# Nanobody mutations at the interface with a Macrococcus protein

The target is the divergent 4Fe-4S mono-cluster domain-containing protein from Macrococcus.

Target sequence: MSKSYRNKDITVHFEASRCIHATECVRGLPQVFDVDKRPWINVDNASKEDITEVIMRCPSGALTFTREDHFMESYPTTVIRTGPDDELYVKGNIELHHNGEMLYLNRAALKPQGNQLFYTKSLADREDKTAYYKS

Starting nanobody, numbered sequentially along its chain: QVQLVETGGGLVQPGGSLRLSCTASGFTLSKYFMTWYRQAPGKQRELVAVIWKEDDDTNYTDSVRGRFTISRDNTKNMVYLQMNSLKPEDTAVYYCNVFLRRSWGQGTQVTVSS

Modelled complex:
């Protein structure tokens, strides 16, 4: 369940089914990511560099981008952090093979169960106030 | 206080239909995009359908596309999920929510069995 929001410099991609409600986007650039507006993502309200930086804080990879200048998200080291529901938060240059499919990812929340790959439990479902992925 | 109450669940035979309702209070539903999730026993809660506030566009997870329809009635402050051609794998507790809300209602149980 995806939508894209673009101008001449950047396209922002949002995959709603991967969003775990970490809120990094609305907290980091409220002029760009504003749930009270239509559309809720307004890419003209900040530079492509600032939008890129905030998107890269999204722990599940529900937000991604494509830039006209061909800047690519890349990391010197892949970092994996465990979460309290036995999920894995991965950040890096990732080629993921699952059920005969291949995905290129830079950020993801993973908890495989059968054919289900992505951790889809919202942070709201946990009802805890841990700042593990919100700070 | 924001409240979301799910109703309309029940027991239905395979191939049957149900219409779930979500009643919102404490906020104006039309200002936000709204979602339906479901959670089957032993599985993660998954997003099933979204109604975007941009032009009331809709989207669905692949397993329900063409069978389920999300809609809303802004005059009643309600969201609906029309479920047709129900299958046993649709058995779950169904929840509605508003984007970025951190809490959940009780949900409504849907059971599809012969």
């Amino acid at each position: 369940m995806s939508k894209s929001y673009r101008n001449k410099d950047i396209t922002v991609h949002f995959e709603a089914s991967r969003c775990i409600h970490a809120t990094e986007c609305v907290r980091g650039l409220p002029q760009v990511f504003d749930v009270d507006k239509r559309p809720w993502i307004n890419v003209d309200n900040a530079s492509k560099e600032d939008i890129t930086e905030v998107i890269m804080r999204c722990p599940s990879g529900a937000l991604t981008f494509t830039r006209e200048d061909h800047f690519m998200e890349s990391y010197p080291t892949t970092v994996i952090r465990t979460g309290p529901d036995d999920e894995l938060y991965v950040k890096g240059n990732i080629e993921l093979h699952h059920n005969g499919e291949m995905l290129y990812l830079n950020r993801a929340a993973l908890k495989p169960q059968g054919n289900q790959l992505f951790y889809t439990k919202s942070l709201a479902d946990r009802e805890d106030k841990t700042a593990y992925y919100k700070s | 206080q924001v409240q979301l109450v799910e109703t309309g669940g029940g027991l239905v035979q395979p191939g049957g239909s149900l219409r779930l309702s979500c009643t919102a209070s404490g906020f104006t539903l039309s200002k936000y995009f709204m979602t339906w999730y479901r959670q089957a026993p032993g599985k993660q809660r998954e997003l099933v359908a979204v109604i975007w506030k941009e032009d009331d566009d809709t989207n669905y997870t692949d397993s329900v596309r063409g069978r389920f329809t999300i809609s809303r009635d802004n005059t009643k402050n309600m969201v609906y999920l029309q479920m047709n051609s129900l299958k046993p794998e649709d058995t779950a507790v169904y929840y509605c929510n508003v984007f970025l809300r951190r809490s959940w209602g009780q949900g409504t149980q849907v059971t599809v069995s012969s």

All structures here, and all effects judged from their interfaces, are computed rather than measured.

## The CDR loops and their partners

The first variant is Tyr32Val + Val50Asp. In the parent, the best design so far, Tyr32 of CDR1 hydrogen-bonds to target Asp36, and Val50 of CDR2 rests against target Met1. The pair is predicted to be strongly deleterious, with no reliable binding pose. Losing the hydrogen bond or placing a charge beside methionine could each be responsible.

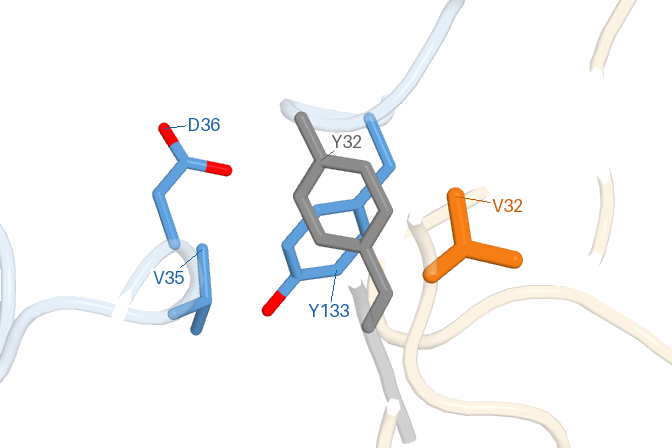
Tyr32Val near target Val35, Asp36 and Tyr133, with the old side chain gray, the new one orange and target residues blue. Throughout, dashed lines are the polar contacts of just the one model drawn; the text counts only contacts that most of the models share.

Phe99Asp + Leu100Tyr changes CDR3, where Phe99 touches target Phe14, Cys19, Val35 and Trp40, and Leu100 touches target His21, Val26 and Val35. The predicted effect is strongly deleterious, and no convincing complex emerges. This largely nonpolar patch may resist burying a carboxylate, or tyrosine may fit poorly.

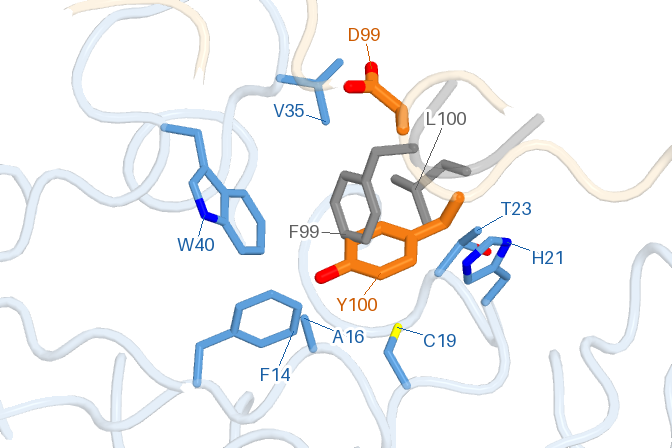
Phe99Asp + Leu100Tyr overlaid on the parent's pose, among target Phe14, His21, Val35 and Trp40.

Glu54Asp + Leu100His replaces the same leucine and shortens Glu54 of CDR2, which lies against target Pro39 and hydrogen-bonds to the backbone of target Trp40. This variant is predicted to be highly deleterious. Its placement is uncertain, and the effects of a shorter acid and a more polar CDR3 cannot be separated.

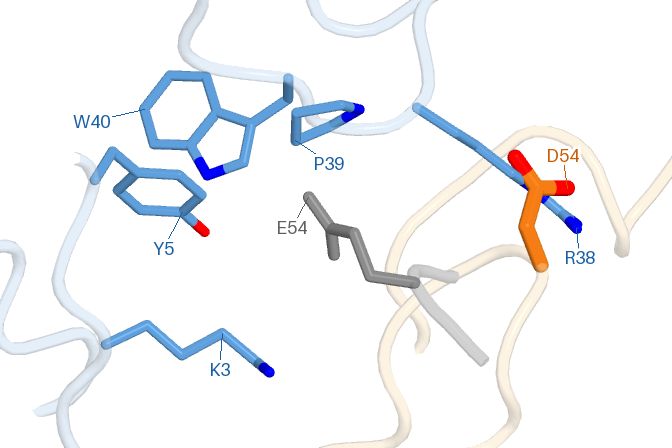
Glu54Asp on the parent's pose, near target Lys3, Pro39 and Trp40.

In Asn59Tyr + Arg102Trp, aromatic rings replace CDR2's Asn59, which contacts target Met1, and CDR3's Arg102, which grazes the target between Ala124 and Lys129. The prediction is strongly deleterious. Added bulk is a possible cause, though there is no dependable pose to inspect.

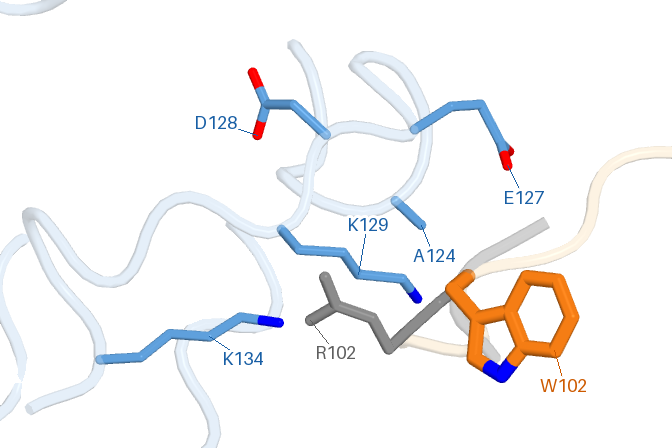
Arg102Trp on the parent's pose, beside target Ala124, Glu127, Asp128 and Lys129.

## Around the target's Arg38 loop

Phe33Val + Lys53Arg alters CDR1's Phe33, which leans on target Trp40, and CDR2's Lys53. The lysine hydrogen-bonds to the target backbone at Val35 and Lys37, and meets target Arg38 through packing and its own backbone. Together the mutations are predicted to be severely deleterious. The complex is poorly defined, so neither can be singled out.

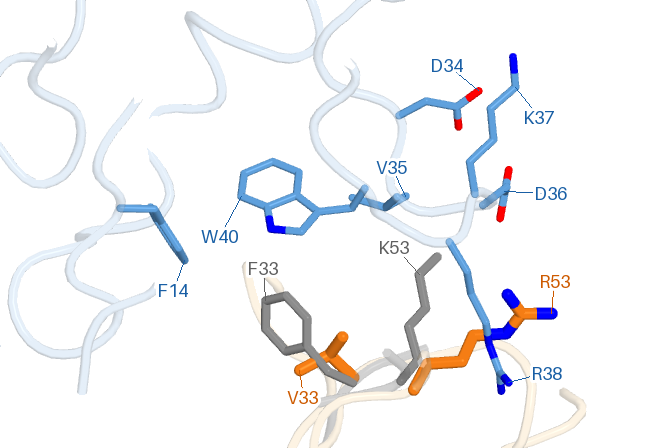
Phe33Val + Lys53Arg on the parent's pose, with target Val35, Lys37, Arg38 and Trp40.

Glu54Asp now comes alone, shortening the side chain that reaches target Pro39 and Trp40. In this parent it is predicted to be strongly deleterious, leaving no trustworthy pose. Since charge is unchanged, reach or geometry probably matters in these surroundings.

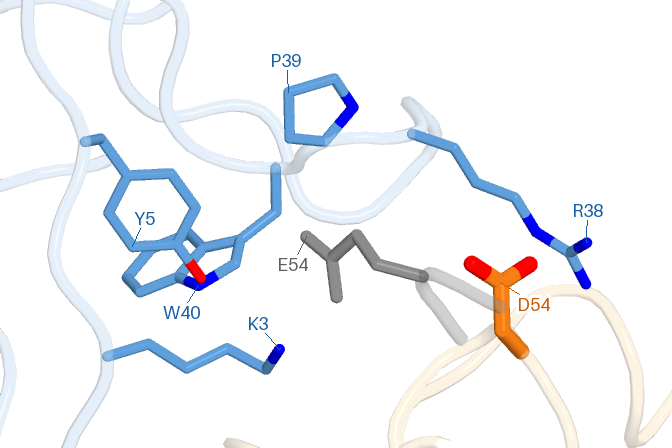
Glu54Asp on the parent's pose, beside target Tyr5, Arg38, Pro39 and Trp40.

Lys53Glu + Arg102Asn reverses the charge beside target Arg38 and removes the arginine that skims the target's Ala124 region. The variant is predicted to be strongly beneficial and becomes the parent. Glu53 keeps the backbone bond to target Arg38, packs along target Arg38, Pro39 and Trp40, and hydrogen-bonds to that tryptophan's backbone. Asn102 bonds to the backbone of target Ala124, while binder Arg101 gains a salt bridge to target Asp36. An acid plausibly suits this basic stretch of loop, although either mutation could supply the gain.

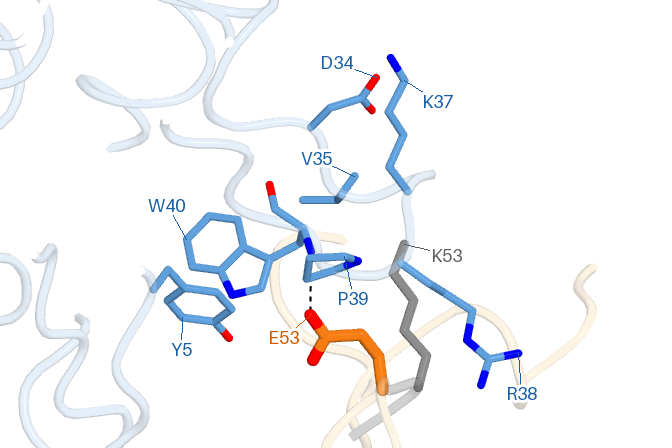
Lys53Glu beside target Lys37, Arg38, Pro39 and Trp40.

Asp57Leu + Phe99Leu replaces a CDR2 acid paired with target Lys3 and the ring now touching target Phe14, Cys19, His21 and Trp40. It is predicted to be highly deleterious, with no settled binding mode. The lost salt bridge, altered packing or both may explain this.

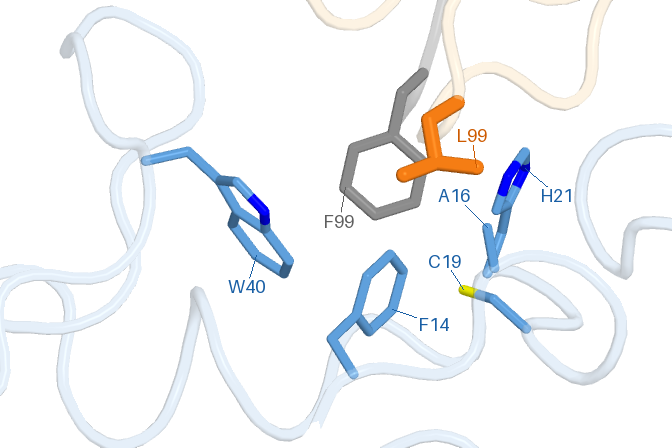
Phe99Leu on the parent's pose, among target Phe14, Cys19, His21 and Trp40.

Glu53Tyr exchanges the glutamate lying along target Arg38 to Trp40 for an aromatic residue. The predicted effect is strongly deleterious. Tyr53 retains only packing against target Arg38, suggesting that glutamate's charge and hydrogen bonding matter more than bulk.

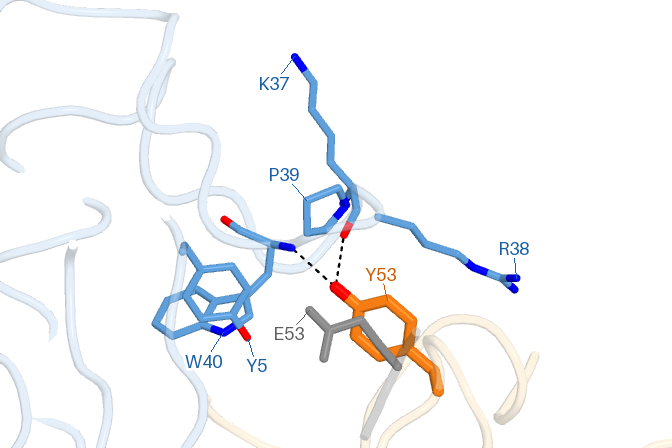
Glu53Tyr near target Arg38, Pro39 and Trp40.

Glu53Pro changes the same residue, whose backbone hydrogen-bonds to target Arg38. It too is predicted to be strongly deleterious, and the binder cannot be placed reliably. Proline lacks both the acid and a backbone NH, and may also distort CDR2.

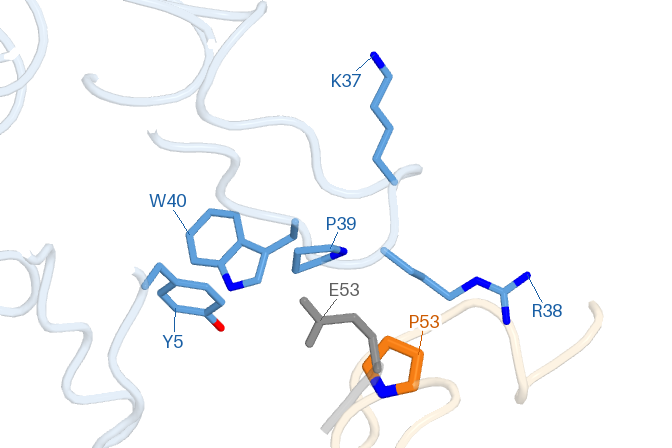
Glu53Pro near target Lys37, Arg38 and Trp40.

## The target's termini and aromatic side chains

Asn59Val puts a branched, nonpolar residue where asparagine touches target Met1. The mutation is predicted to be severely deleterious and yields no credible pose. As with tyrosine here, asparagine's shape or polarity may be missed, but the contact alone does not explain why.

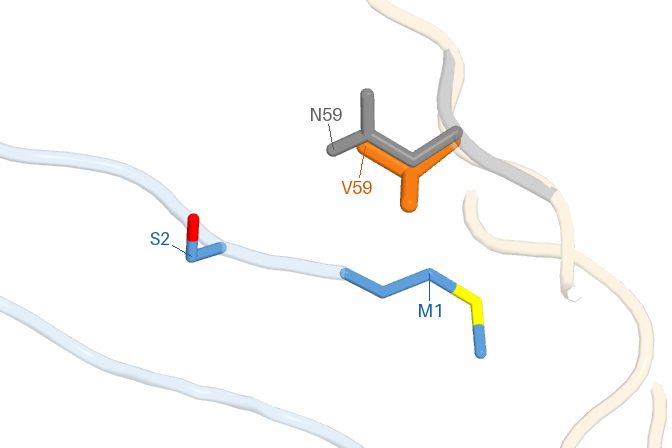
Asn59Val on the parent's pose, beside target Met1 and Ser2.

Asp57Pro + Asn102Leu changes the salt-bridge partner of target Lys3 and the hydrogen-bond partner of target Ala124. This combination is predicted to be deleterious. Pro57 makes no lasting contact, while Leu102 settles against target His21. The new packing apparently does not repay the lost polar interactions.

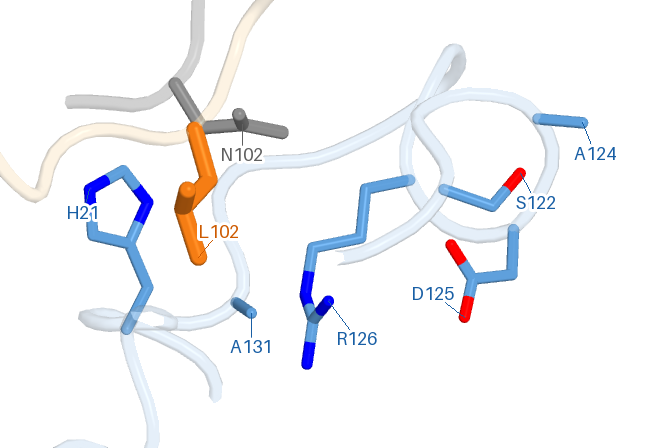
Asn102Leu among target His21, Ser122 and Ala124.

Phe33Leu trims the CDR1 residue that touches target Phe14 and Trp40 in this parent. It is predicted to be beneficial and is carried forward. Leu33 only brushes those rings, but binder Asp55 gains a salt bridge to target Lys3, and binder Asp57 packs against the same lysine. Leucine may leave room for CDR2 to seat better.

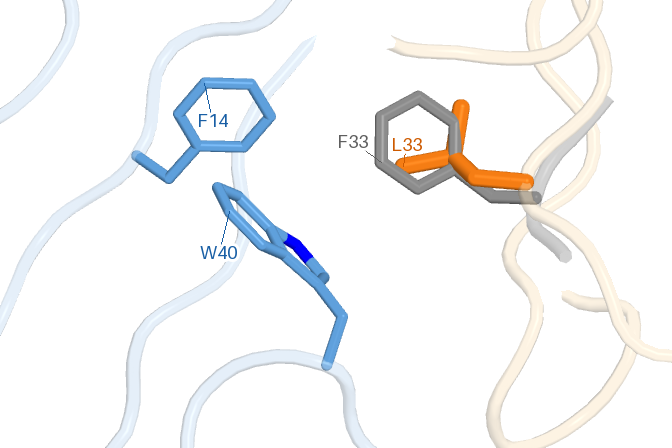
Phe33Leu beside target Phe14 and Trp40.

## The patches around target His21 and Lys3

Lys31Gln + Leu100Ser alters a CDR1 lysine that grazes target Asp36 and Arg38, and the leucine contacting target His21 and Val35. The prediction is deleterious. Ser100 keeps only the valine contact, so reduced nonpolar packing is a likely cause, though Gln31 may contribute.

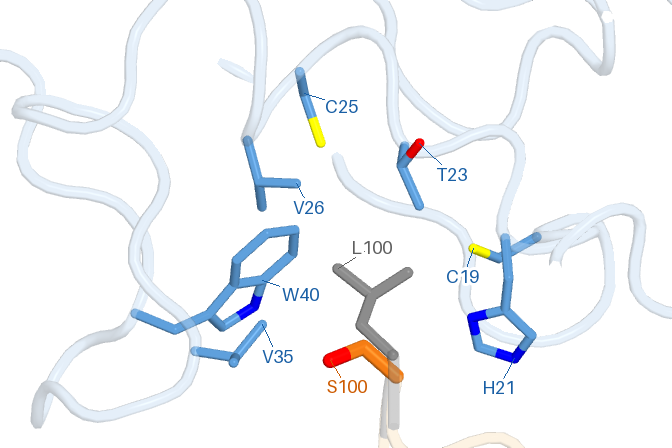
Leu100Ser among target Cys19, His21, Val35 and Trp40.

Leu100Ala shortens that leucine against target His21 and Val35 with no accompanying mutation. It is predicted to be deleterious. Like serine, alanine touches only target Val35, which points to insufficient size rather than polarity alone.

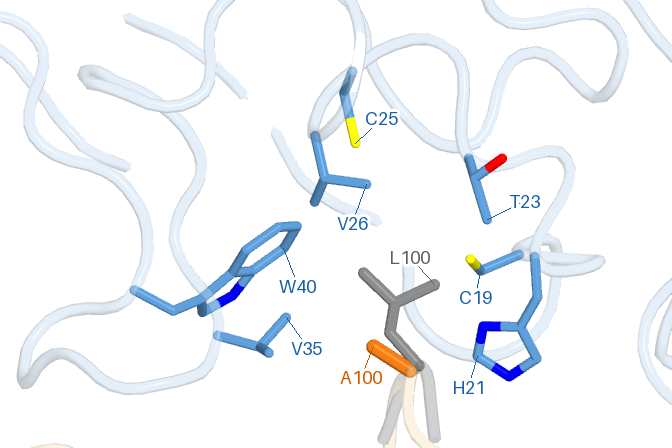
Leu100Ala among target His21, Val26 and Val35.

Glu54Asp + Phe99Ile changes Glu54, now touching only target Pro39, and Phe99, which contacts target Phe14, Cys19, His21, Val35 and Trp40. The pair is predicted to be beneficial and becomes the parent. Asp54 keeps the proline contact and forms a salt bridge with target Lys3, as binder Asp57 loses its own. Ile99 touches only target Phe14, but binder Leu100 reaches target Cys19, and both its backbone and framework Tyr37 hydrogen-bond to target His21.

Glu54Asp was strongly deleterious in the starting design, so context matters. Perhaps Glu53, now bonding to the backbone of target Trp40, frees position 54 for another role. Alternatively, Ile99 may offset a remaining cost.

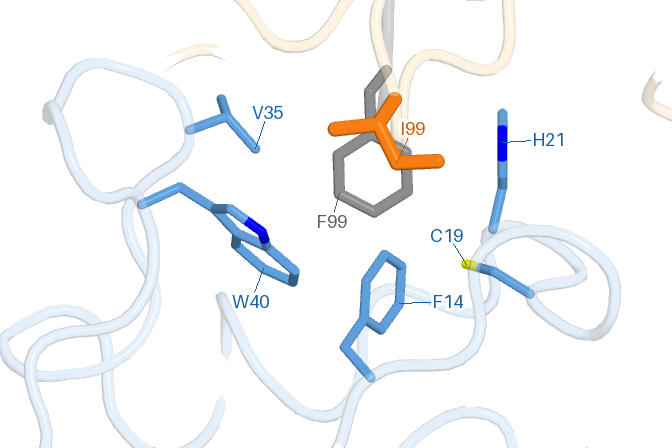
Phe99Ile among target Phe14, Cys19, His21, Val35 and Trp40.

Trp52Val + Asp55Gln replaces a CDR2 tryptophan covering target Ser2, Lys3 and Phe14, along with an acid paired to that lysine. The variant is predicted to be strongly deleterious, with no well-defined complex. Losing broad packing and a charge pair together probably undermines this patch.

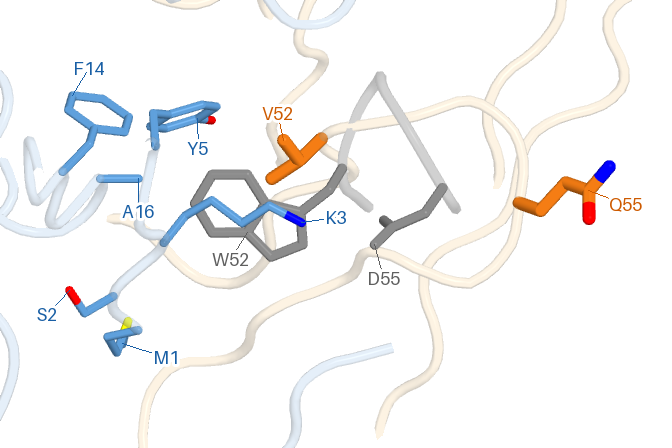
Trp52Val + Asp55Gln near target Ser2, Lys3 and Phe14.

Leu100Phe + Asn102Asp changes two residues that hydrogen-bond with target His21. Leu100 also nestles among target Cys19, Thr23, Cys25, Val35 and Trp40. The predicted effect is deleterious. Phe100 still packs widely, but Asp102 makes only glancing contact, and target His21 loses its hydrogen bonds to binder positions 37, 100, 101 and 102. The larger ring or the new charge may displace this network.

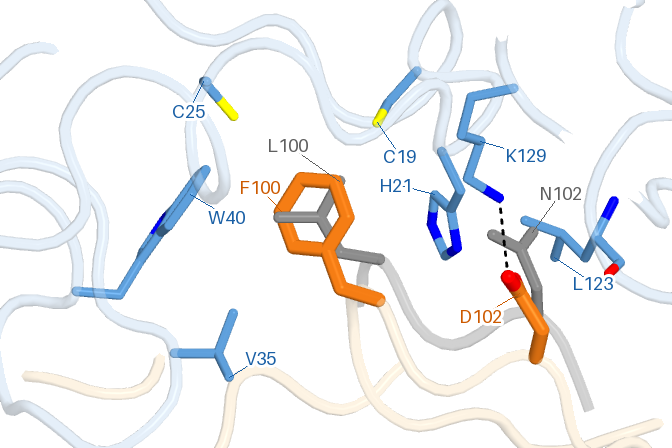
Leu100Phe + Asn102Asp among target Cys19, His21, Trp40 and Lys129.

## The whole interface

The best design carries Phe33Leu + Lys53Glu + Glu54Asp + Phe99Ile + Arg102Asn, a set predicted to be strongly beneficial relative to the start.

Final sequence: QVQLVETGGGLVQPGGSLRLSCTASGFTLSKYLMTWYRQAPGKQRELVAVIWEDDDDTNYTDSVRGRFTISRDNTKNMVYLQMNSLKPEDTAVYYCNVILRNSWGQGTQVTVSS

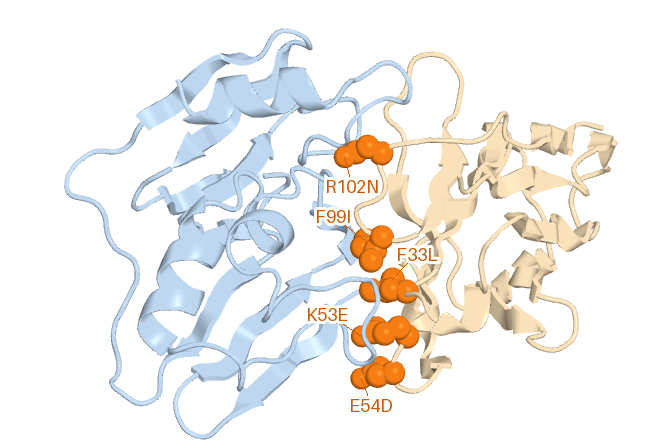
The final complex, with the target pale blue, the binder pale orange and the mutated side chains as orange spheres.

The predictions favor an acidic CDR2: Glu53 along the target's Arg38 to Trp40 loop, and Asp54 and Asp55 at target Lys3, with Trp52 packing alongside and Asn59 against target Met1. In CDR3 they favor leucine at 100 and a neutral, polar asparagine at 102, with the hydrogen bonds around target His21 intact. Aliphatic residues serve at 33 and 99, although Ile99 and Asp54 are supported only together. Framework Gln44 and Arg45, never mutated, also hold the target around Thr120.

The predictions argue against tyrosine or proline at 53, valine at 59 and very small residues at 100. Evidence from paired mutations also discourages acids facing nonpolar surfaces at 50 and 99, aromatic rings at 100, and stripping away the partners of target Lys3.